The starting design was a nanobody of 125 residues, set against a LytTR family transcriptional regulator from Olivibacter, or possibly one domain of it.

Target sequence: MAEGRINAFGDTSILTKDGKKLPYNKRLENIMLALDPNSFFRANKQFIIAKRAIEGITIWFDNRLLVSLDTETPESLYVSKNRASEFRQWVAS

Starting nanobody: QVQLVESGGGSVQAGGSLRLSCVASGDKKAIGDQGWFRQAPGKEREGVAALFDEFGPPYYADSVKGRFTVSLDNAKNTVYLQMNSLKPEDTALYYCAAPNLEKISFNEKIEPFYWGQGTQVTVSA

Structure prediction before any mutation:
Amino acid sequence: MAEGRINAFGDTSILTKDGKKLPYNKRLENIMLALDPNSFFRANKQFIIAKRAIEGITIWFDNRLLVSLDTETPESLYVSKNRASEFRQWVAS
Amino acid sequence: QVQLVESGGGSVQAGGSLRLSCVASGDKKAIGDQGWFRQAPGKEREGVAALFDEFGPPYYADSVKGRFTVSLDNAKNTVYLQMNSLKPEDTALYYCAAPNLEKISFNEKIEPFYWGQGTQVTVSA
């Protein structure tokens, strides 16, 4: 699967640009090591997300960053509080 | 686009209960992330309670913890605020809000929420 067609890596599946969920069984920390860090970011314990897939970002209650992708996700994507500063820098780069 | 319509406000005695409803229509992407704000006369609008979908437990302001409960009925596209043990200081115009997820920005100038029209809650001593 070309990285350009992947919107997100979840715990047990990959979300494609087409909105499909493809099963896989690799740990996210290992996946992240193999990805281009300019193109992908470990947003929280459950998801690695592609920069080009990001449609919206807003600051929600309790200063949590909420992210939407250009395809629907099975659940809302909140960035971990301890990753928020890195996330902001990464989006801007 | 999201449209939000609040209902359920009214007048009650201190110690009483009310349940506010917020019906959402349009883009349902943020239904699980709705929140409640309130604004009392002469005060700034403050966050009261919010959902974070399935990410974690709801948020509550310290002043309402243990008395207010926010919940979701996904089948009805409705978020509720159950308000128990109401106090006169809970008197305010209550607004339902949803995050705007159509733009990318960390700039304070582009953090608009979608807002409902508000529903009045009045708690008499």

Residues are numbered sequentially along each chain, not by an antibody scheme. All structures and changes in binding described here are computational predictions, not observations.

The nanobody sat mainly against the target's strands. Its Phe37, Ala50, Phe52 and Tyr59 gathered around the target's Phe61, while Asp33 in CDR1 hydrogen-bonded to the target's Trp60, Ser76 and Tyr78. In CDR3, Lys103 paired backbone to backbone with the target's Ile57, and Phe106 lay against the target's Ile57, Leu65, Arg88 and Val91.

The first trial put isoleucine in place of the binder's Asp33, aspartate in place of Gly56 and lysine in place of Glu102. Were the binder to take on all three, the predicted result would be a large loss of binding. Ile33 only grazed the target residues to which the aspartate had bonded, and the binder's Asp53 lost its hold on the target's Ser76. Asp56 gained a salt bridge to the target's Arg64, while position 102 remained barely in contact. No single mutation could be blamed, and the starting design stayed.

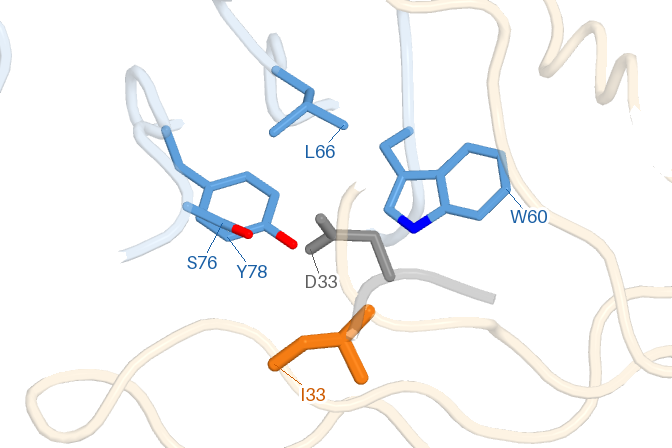
Isoleucine in place of Asp33, with the old side chain gray, the new one orange and the target's Trp60, Leu66, Ser76 and Tyr78 blue. Only one of the repeated predictions is pictured each time, with dashes for its possible hydrogen bonds; the text counts only contacts that most of the models share.

The second trial tested isoleucine in place of Asp33 alone. Predicted binding after this mutation was reduced. The backbone hydrogen bond to the target's Trp60 survived, but a hydrocarbon side chain cannot bond to the hydroxyls of its Ser76 and Tyr78. In this setting, nothing seemed to make up for those polar contacts.

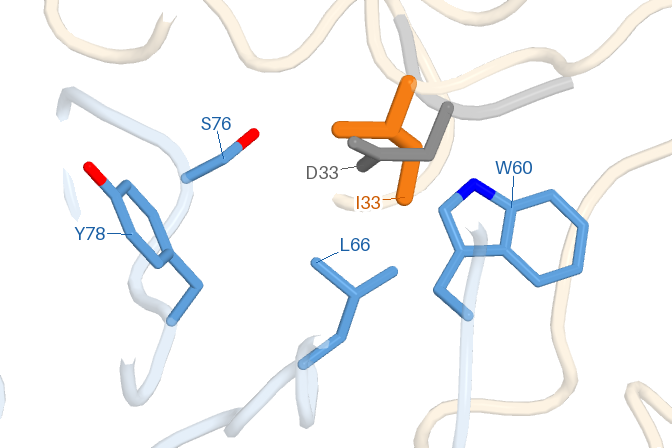
Isoleucine in place of Asp33, beside the target's Trp60, Leu66, Ser76 and Tyr78.

Next came methionine in place of Asp33, tyrosine in place of Phe106 and asparagine in place of Glu111. For modelled binding, the combination was very harmful. The binder could no longer be placed on the target with confidence, so there were no new contacts to interpret. Asp33 and Phe106 had both been well engaged, whereas Glu111 in CDR3 had only brushed the target's Ile59.

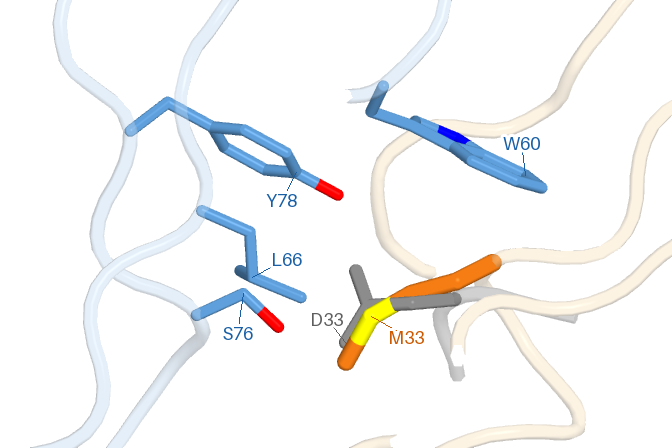
Methionine in place of Asp33, with the target's Trp60, Leu66, Ser76 and Tyr78.

The fourth trial put aspartate in place of the binder's Gly56, in CDR2. With this mutation alone, the expected result was a loss of binding. The glycine had made no steady contact, and the aspartate formed a salt bridge with the target's Arg64. However, the binder's Asp33 and Asp53 lost hydrogen bonds to the target's Trp60 and Ser76, respectively. The new charge pair apparently came at a cost to the surrounding fit.

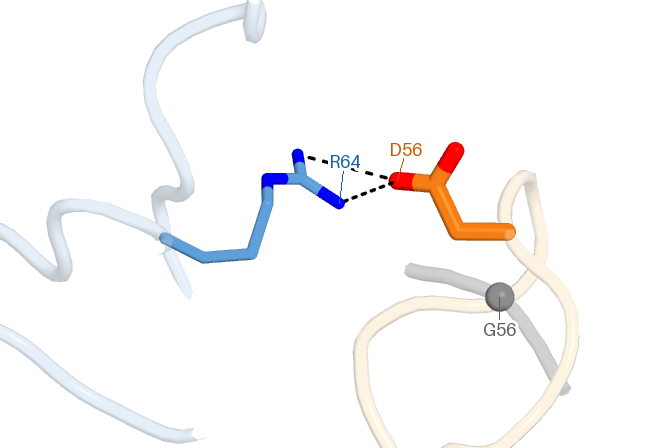
Aspartate in place of the binder's Gly56, near the target's Arg64.

The fifth trial combined isoleucine in place of Asp33, arginine in place of Glu54 and aspartate in place of Gly56. Computed binding after these mutations was improved. The binder's Glu54 had sat close to a like charge, the target's Glu75. Arginine instead formed salt bridges with both Glu75 and Asp11 on the target, and hydrogen-bonded to its Gln46. Ile33 kept the backbone bond to the target's Trp60 and rested on its Leu66, while Asp56 paired with its Arg64.

Since the other two mutations had each fared worse alone, the charge reversal at position 54 was a plausible source of the gain, although it was not tested by itself. All three were carried forward in the best design so far.

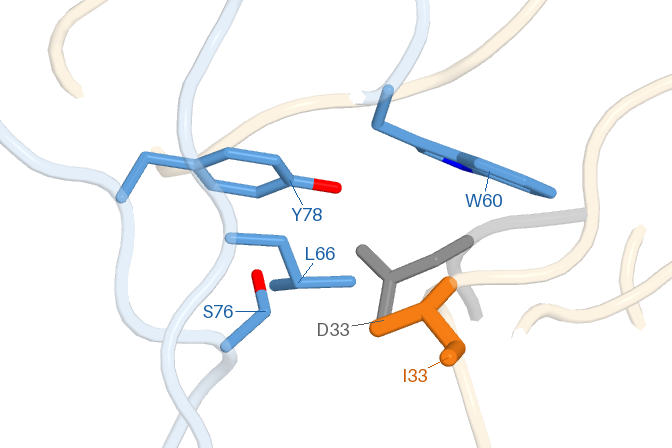
Isoleucine in place of Asp33, shown with the target's Trp60, Leu66, Ser76 and Tyr78.

For predicted binding, the next mutation, proline in place of Ile110 in CDR3, made little difference. Isoleucine had touched the target's Trp60 and Phe61, and proline kept only Trp60. The binder's Phe37 also came into contact with Trp60, perhaps offsetting the loss. Ile110 was retained.

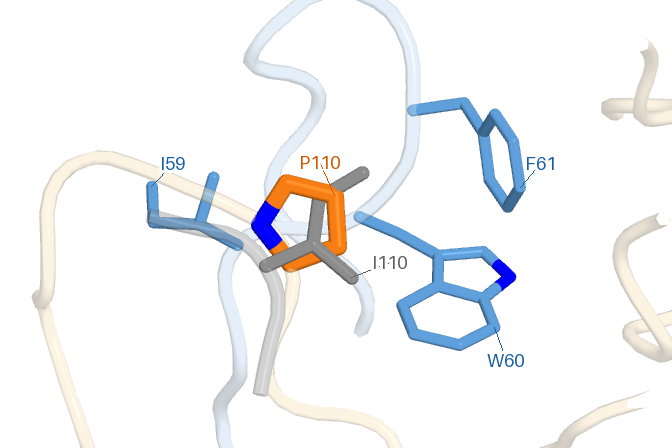
Proline in place of Ile110, beside the target's Ile59, Trp60 and Phe61.

The seventh trial tried alanine in place of Ile104, also in CDR3. Were the binder to adopt it, the modelled result would be much weaker binding. Isoleucine had lain against the target's Gly56 and Ile57, which alanine's methyl group scarcely reached. Contacts shifted elsewhere too, and the binder's Ile33 lost its bond to the target's Trp60. The larger side chain probably helped to seat the loop against this strand.

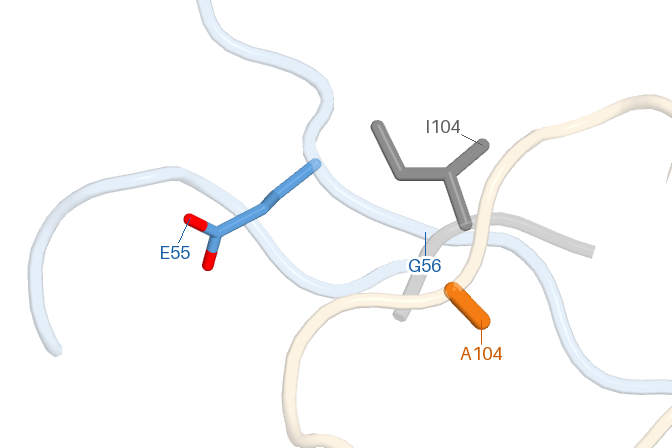
Alanine in place of Ile104 near the target's Glu55 and Gly56, with the old binder laid onto the new pose.

Then came valine in place of Phe52, in CDR2. Predicted binding after this mutation fell sharply, and no reliable pose emerged. The phenylalanine ring had spanned the target's Phe61, Asp62, Arg64 and Tyr78. Valine is hydrophobic too, but it presumably lacked the reach and flat face needed to cover that surface.

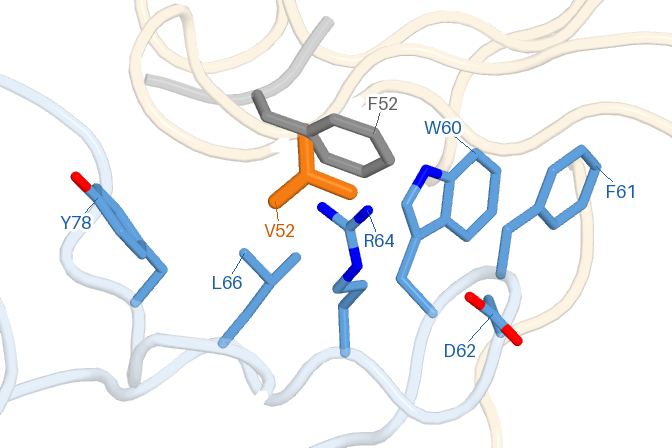
Valine in place of Phe52, among the target's Trp60, Phe61, Asp62, Arg64, Leu66 and Tyr78.

In the ninth trial, arginine in place of Gly35 in CDR1 was very harmful to computed binding. This variant also had no dependable pose. The glycine had only lightly touched the target's Trp60 and Phe61, but light contact need not mean spare room. A long, charged side chain may simply not have fitted beside those rings.

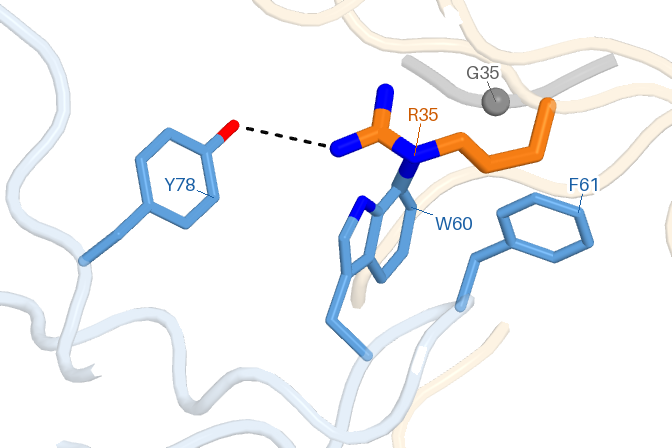
Arginine in place of Gly35, with the target's Trp60, Phe61 and Tyr78.

The tenth trial put lysine in place of Glu102, in CDR3. With this substitution, the expected result was an improvement in binding. The glutamate had been pressed against the target's Glu55, bringing negative charges together. Lysine kept the contact without forming a salt bridge, so relief of repulsion was the likeliest explanation. This mutation had also been part of the first trial, showing how little a combination can reveal about its members. Lys102 joined the best design so far.

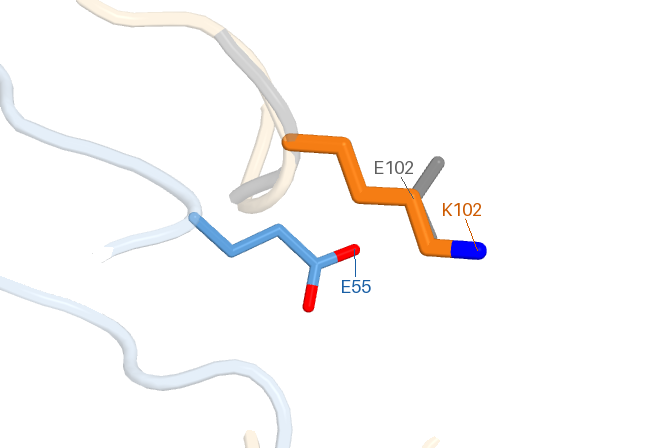
Lysine in place of Glu102, next to the target's Glu55.

Next was leucine in place of Gly32, in CDR1. Modelled binding after this mutation was greatly reduced. Both residues merely skimmed the target's Ser76, so the local contacts did not explain the result. The binder's Ile33 lost its backbone bond to the target's Trp60, and its Lys102 came away from the target's Glu55, hinting that glycine had allowed a loop shape that leucine could not.

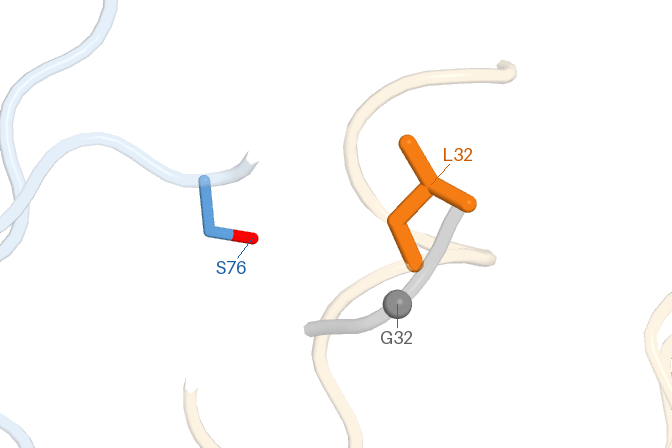
Leucine in place of Gly32, near the target's Ser76.

The twelfth trial introduced aspartate in place of Lys29, asparagine in place of Leu101 and asparagine in place of Lys102. For predicted binding, the set was harmful. In the best design so far, Lys29 in CDR1 formed a salt bridge with the target's Glu55, bonded to the backbone of its Leu69 and lay against its Glu72. Aspartate made no lasting contact there. Asn101 preserved leucine's contacts with the target's Ser68, but Asn102 hardly reached Glu55. Losing positive charge beside this acidic patch was a reasonable, though unisolated, cause.

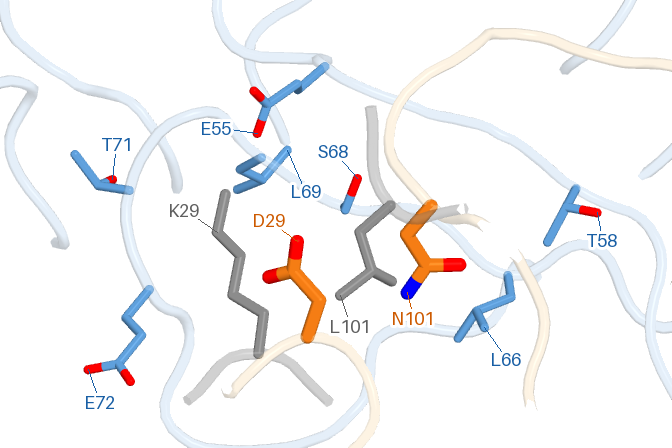
Asparagine in place of Leu101 and aspartate in place of Lys29, with the target's Glu55, Thr58, Leu66, Ser68, Leu69, Thr71 and Glu72.

The following trial combined glutamate in place of Asp53, phenylalanine in place of Arg54 and phenylalanine in place of Ile104. Were the binder to take these on, the computed result would be a severe loss of binding. The complex had no trustworthy pose. Phenylalanine could not reproduce arginine's salt bridges, and a ring at position 104 may have fitted poorly, but the effects could not be separated.

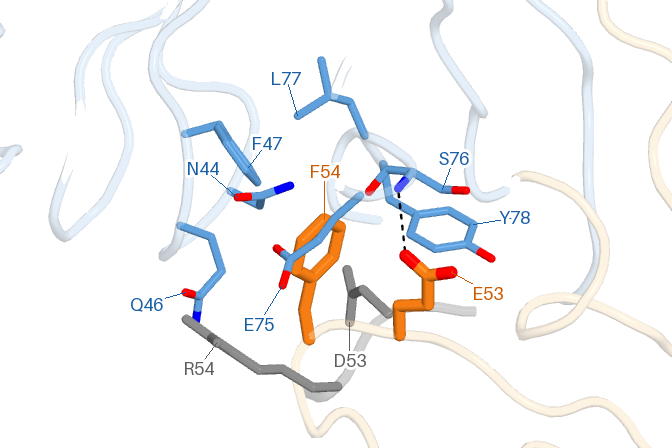
Phenylalanine in place of Arg54 and glutamate in place of Asp53, near the target's Asn44, Gln46, Phe47, Glu75, Ser76, Leu77 and Tyr78.

The fourteenth trial returned to alanine in place of Ile104, now with Lys102 present. Predicted binding was again greatly reduced. Close contact with the target's Gly56 and Ile57 faded, and the binder's Leu101 no longer rested against the target's Ser68. The same outcome on two backgrounds strengthened the case that alanine was too small here.

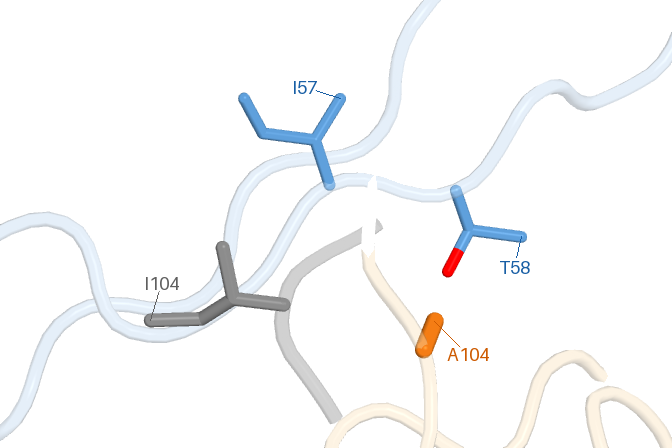
Alanine in place of Ile104 near the target's Ile57 and Thr58, with the old binder overlaid on the new pose.

Then came threonine in place of Ile33, tyrosine in place of Phe106 and phenylalanine in place of Ile110. For modelled binding, these were very damaging together. Thr33 kept isoleucine's contacts, and Phe110 added one with the target's Ile59. Tyr106, however, lost the target's Leu65 and Val91, keeping only its Ile57 and Arg88. A hydroxyl may be unwelcome in this largely hydrophobic site. That would fit the third trial too, though tyrosine was never tried alone.

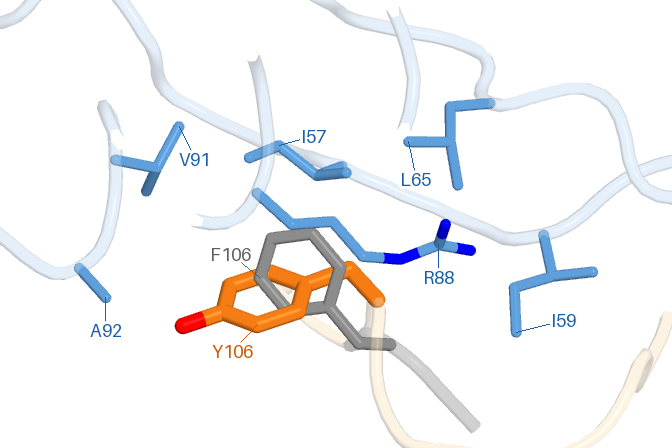
Tyrosine in place of Phe106, among the target's Ile57, Ile59, Leu65, Arg88, Val91 and Ala92.

The sixteenth trial put serine in place of Lys29, threonine in place of Asp53 and glutamate in place of Lys103. The expected result was a large loss of binding. Ser29 held none of lysine's contacts, and the binder's Lys28 came off the target's Glu72. Thr53 settled against the target's Ser76 and Tyr78, which aspartate had only brushed, while Glu103 preserved the backbone pairing with its Ile57. Suspicion again fell on the loss of Lys29, though the other mutations may have contributed.

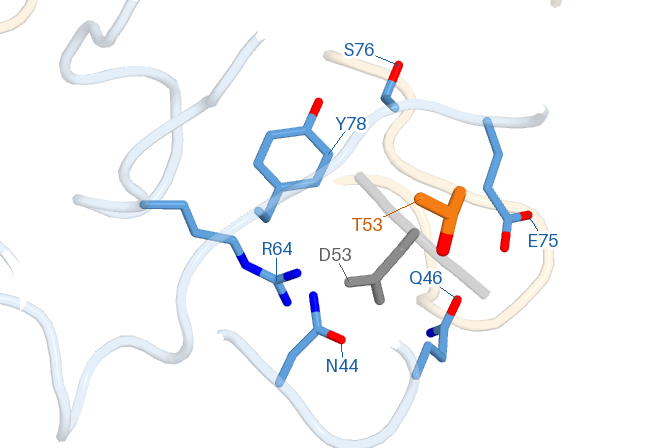
Threonine in place of Asp53, with the target's Asn44, Gln46, Arg64, Glu75, Ser76 and Tyr78.

The seventeenth trial tested asparagine in place of Arg54. Computed binding after this mutation was much weaker. The shorter, neutral side chain gave up the salt bridges to the target's Asp11 and Glu75 and lay against its Tyr78 instead. The binder's Lys29 and Ile33 also lost hydrogen bonds. This single mutation supported the idea that arginine's charge and reach mattered at position 54.

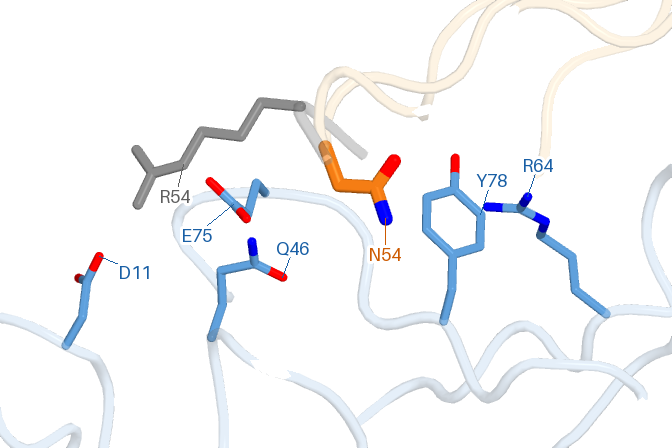
Asparagine in place of Arg54, with the target's Asp11, Gln46, Arg64, Glu75 and Tyr78.

The best design overall came from the tenth trial, and carried Ile33, Arg54, Asp56 and Lys102. It was predicted to bind far better than the starting nanobody, with a confidently modelled interface.

Final nanobody: QVQLVESGGGSVQAGGSLRLSCVASGDKKAIGIQGWFRQAPGKEREGVAALFDRFDPPYYADSVKGRFTVSLDNAKNTVYLQMNSLKPEDTALYYCAAPNLKKISFNEKIEPFYWGQGTQVTVSA

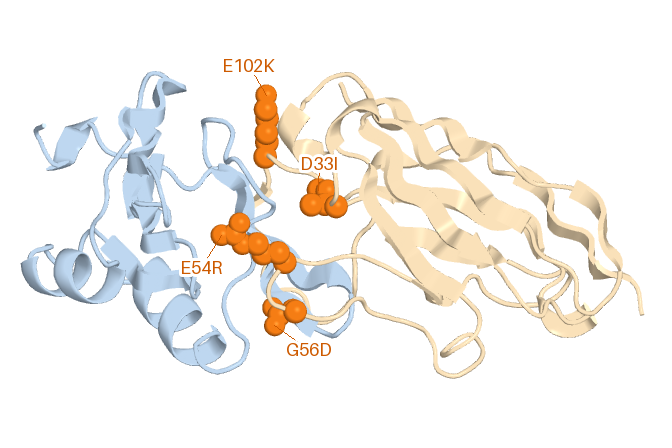
The whole final complex, with the target pale blue, the binder pale orange and the side chains that differ from the start as orange spheres.

For this target, the predictions favored a hydrophobic center flanked by complementary charges. The binder did best with an aromatic ring at position 52 over the target's Phe61 and Tyr78, isoleucine at 104 against its Gly56 and Ile57, and phenylalanine at 106 reaching its Leu65 and Val91. Backbone bonds from binder positions 33, 101, 103 and 105 ran alongside those contacts. At the edges, the predictions favored arginine at 54 for the target's Asp11 and Glu75, and lysine at 102 and probably 29 for its Glu55. Isoleucine at 33 and aspartate at 56, the latter facing the target's Arg64, were favored only as part of a set with Arg54.

The changes to avoid, by these predictions, were shrinking the binder's Phe52 or Ile104, putting bulky side chains in place of Gly32 or Gly35, and setting negative charges against the target's acidic patches. A new salt bridge was not enough by itself when it came with the loss of nearby contacts.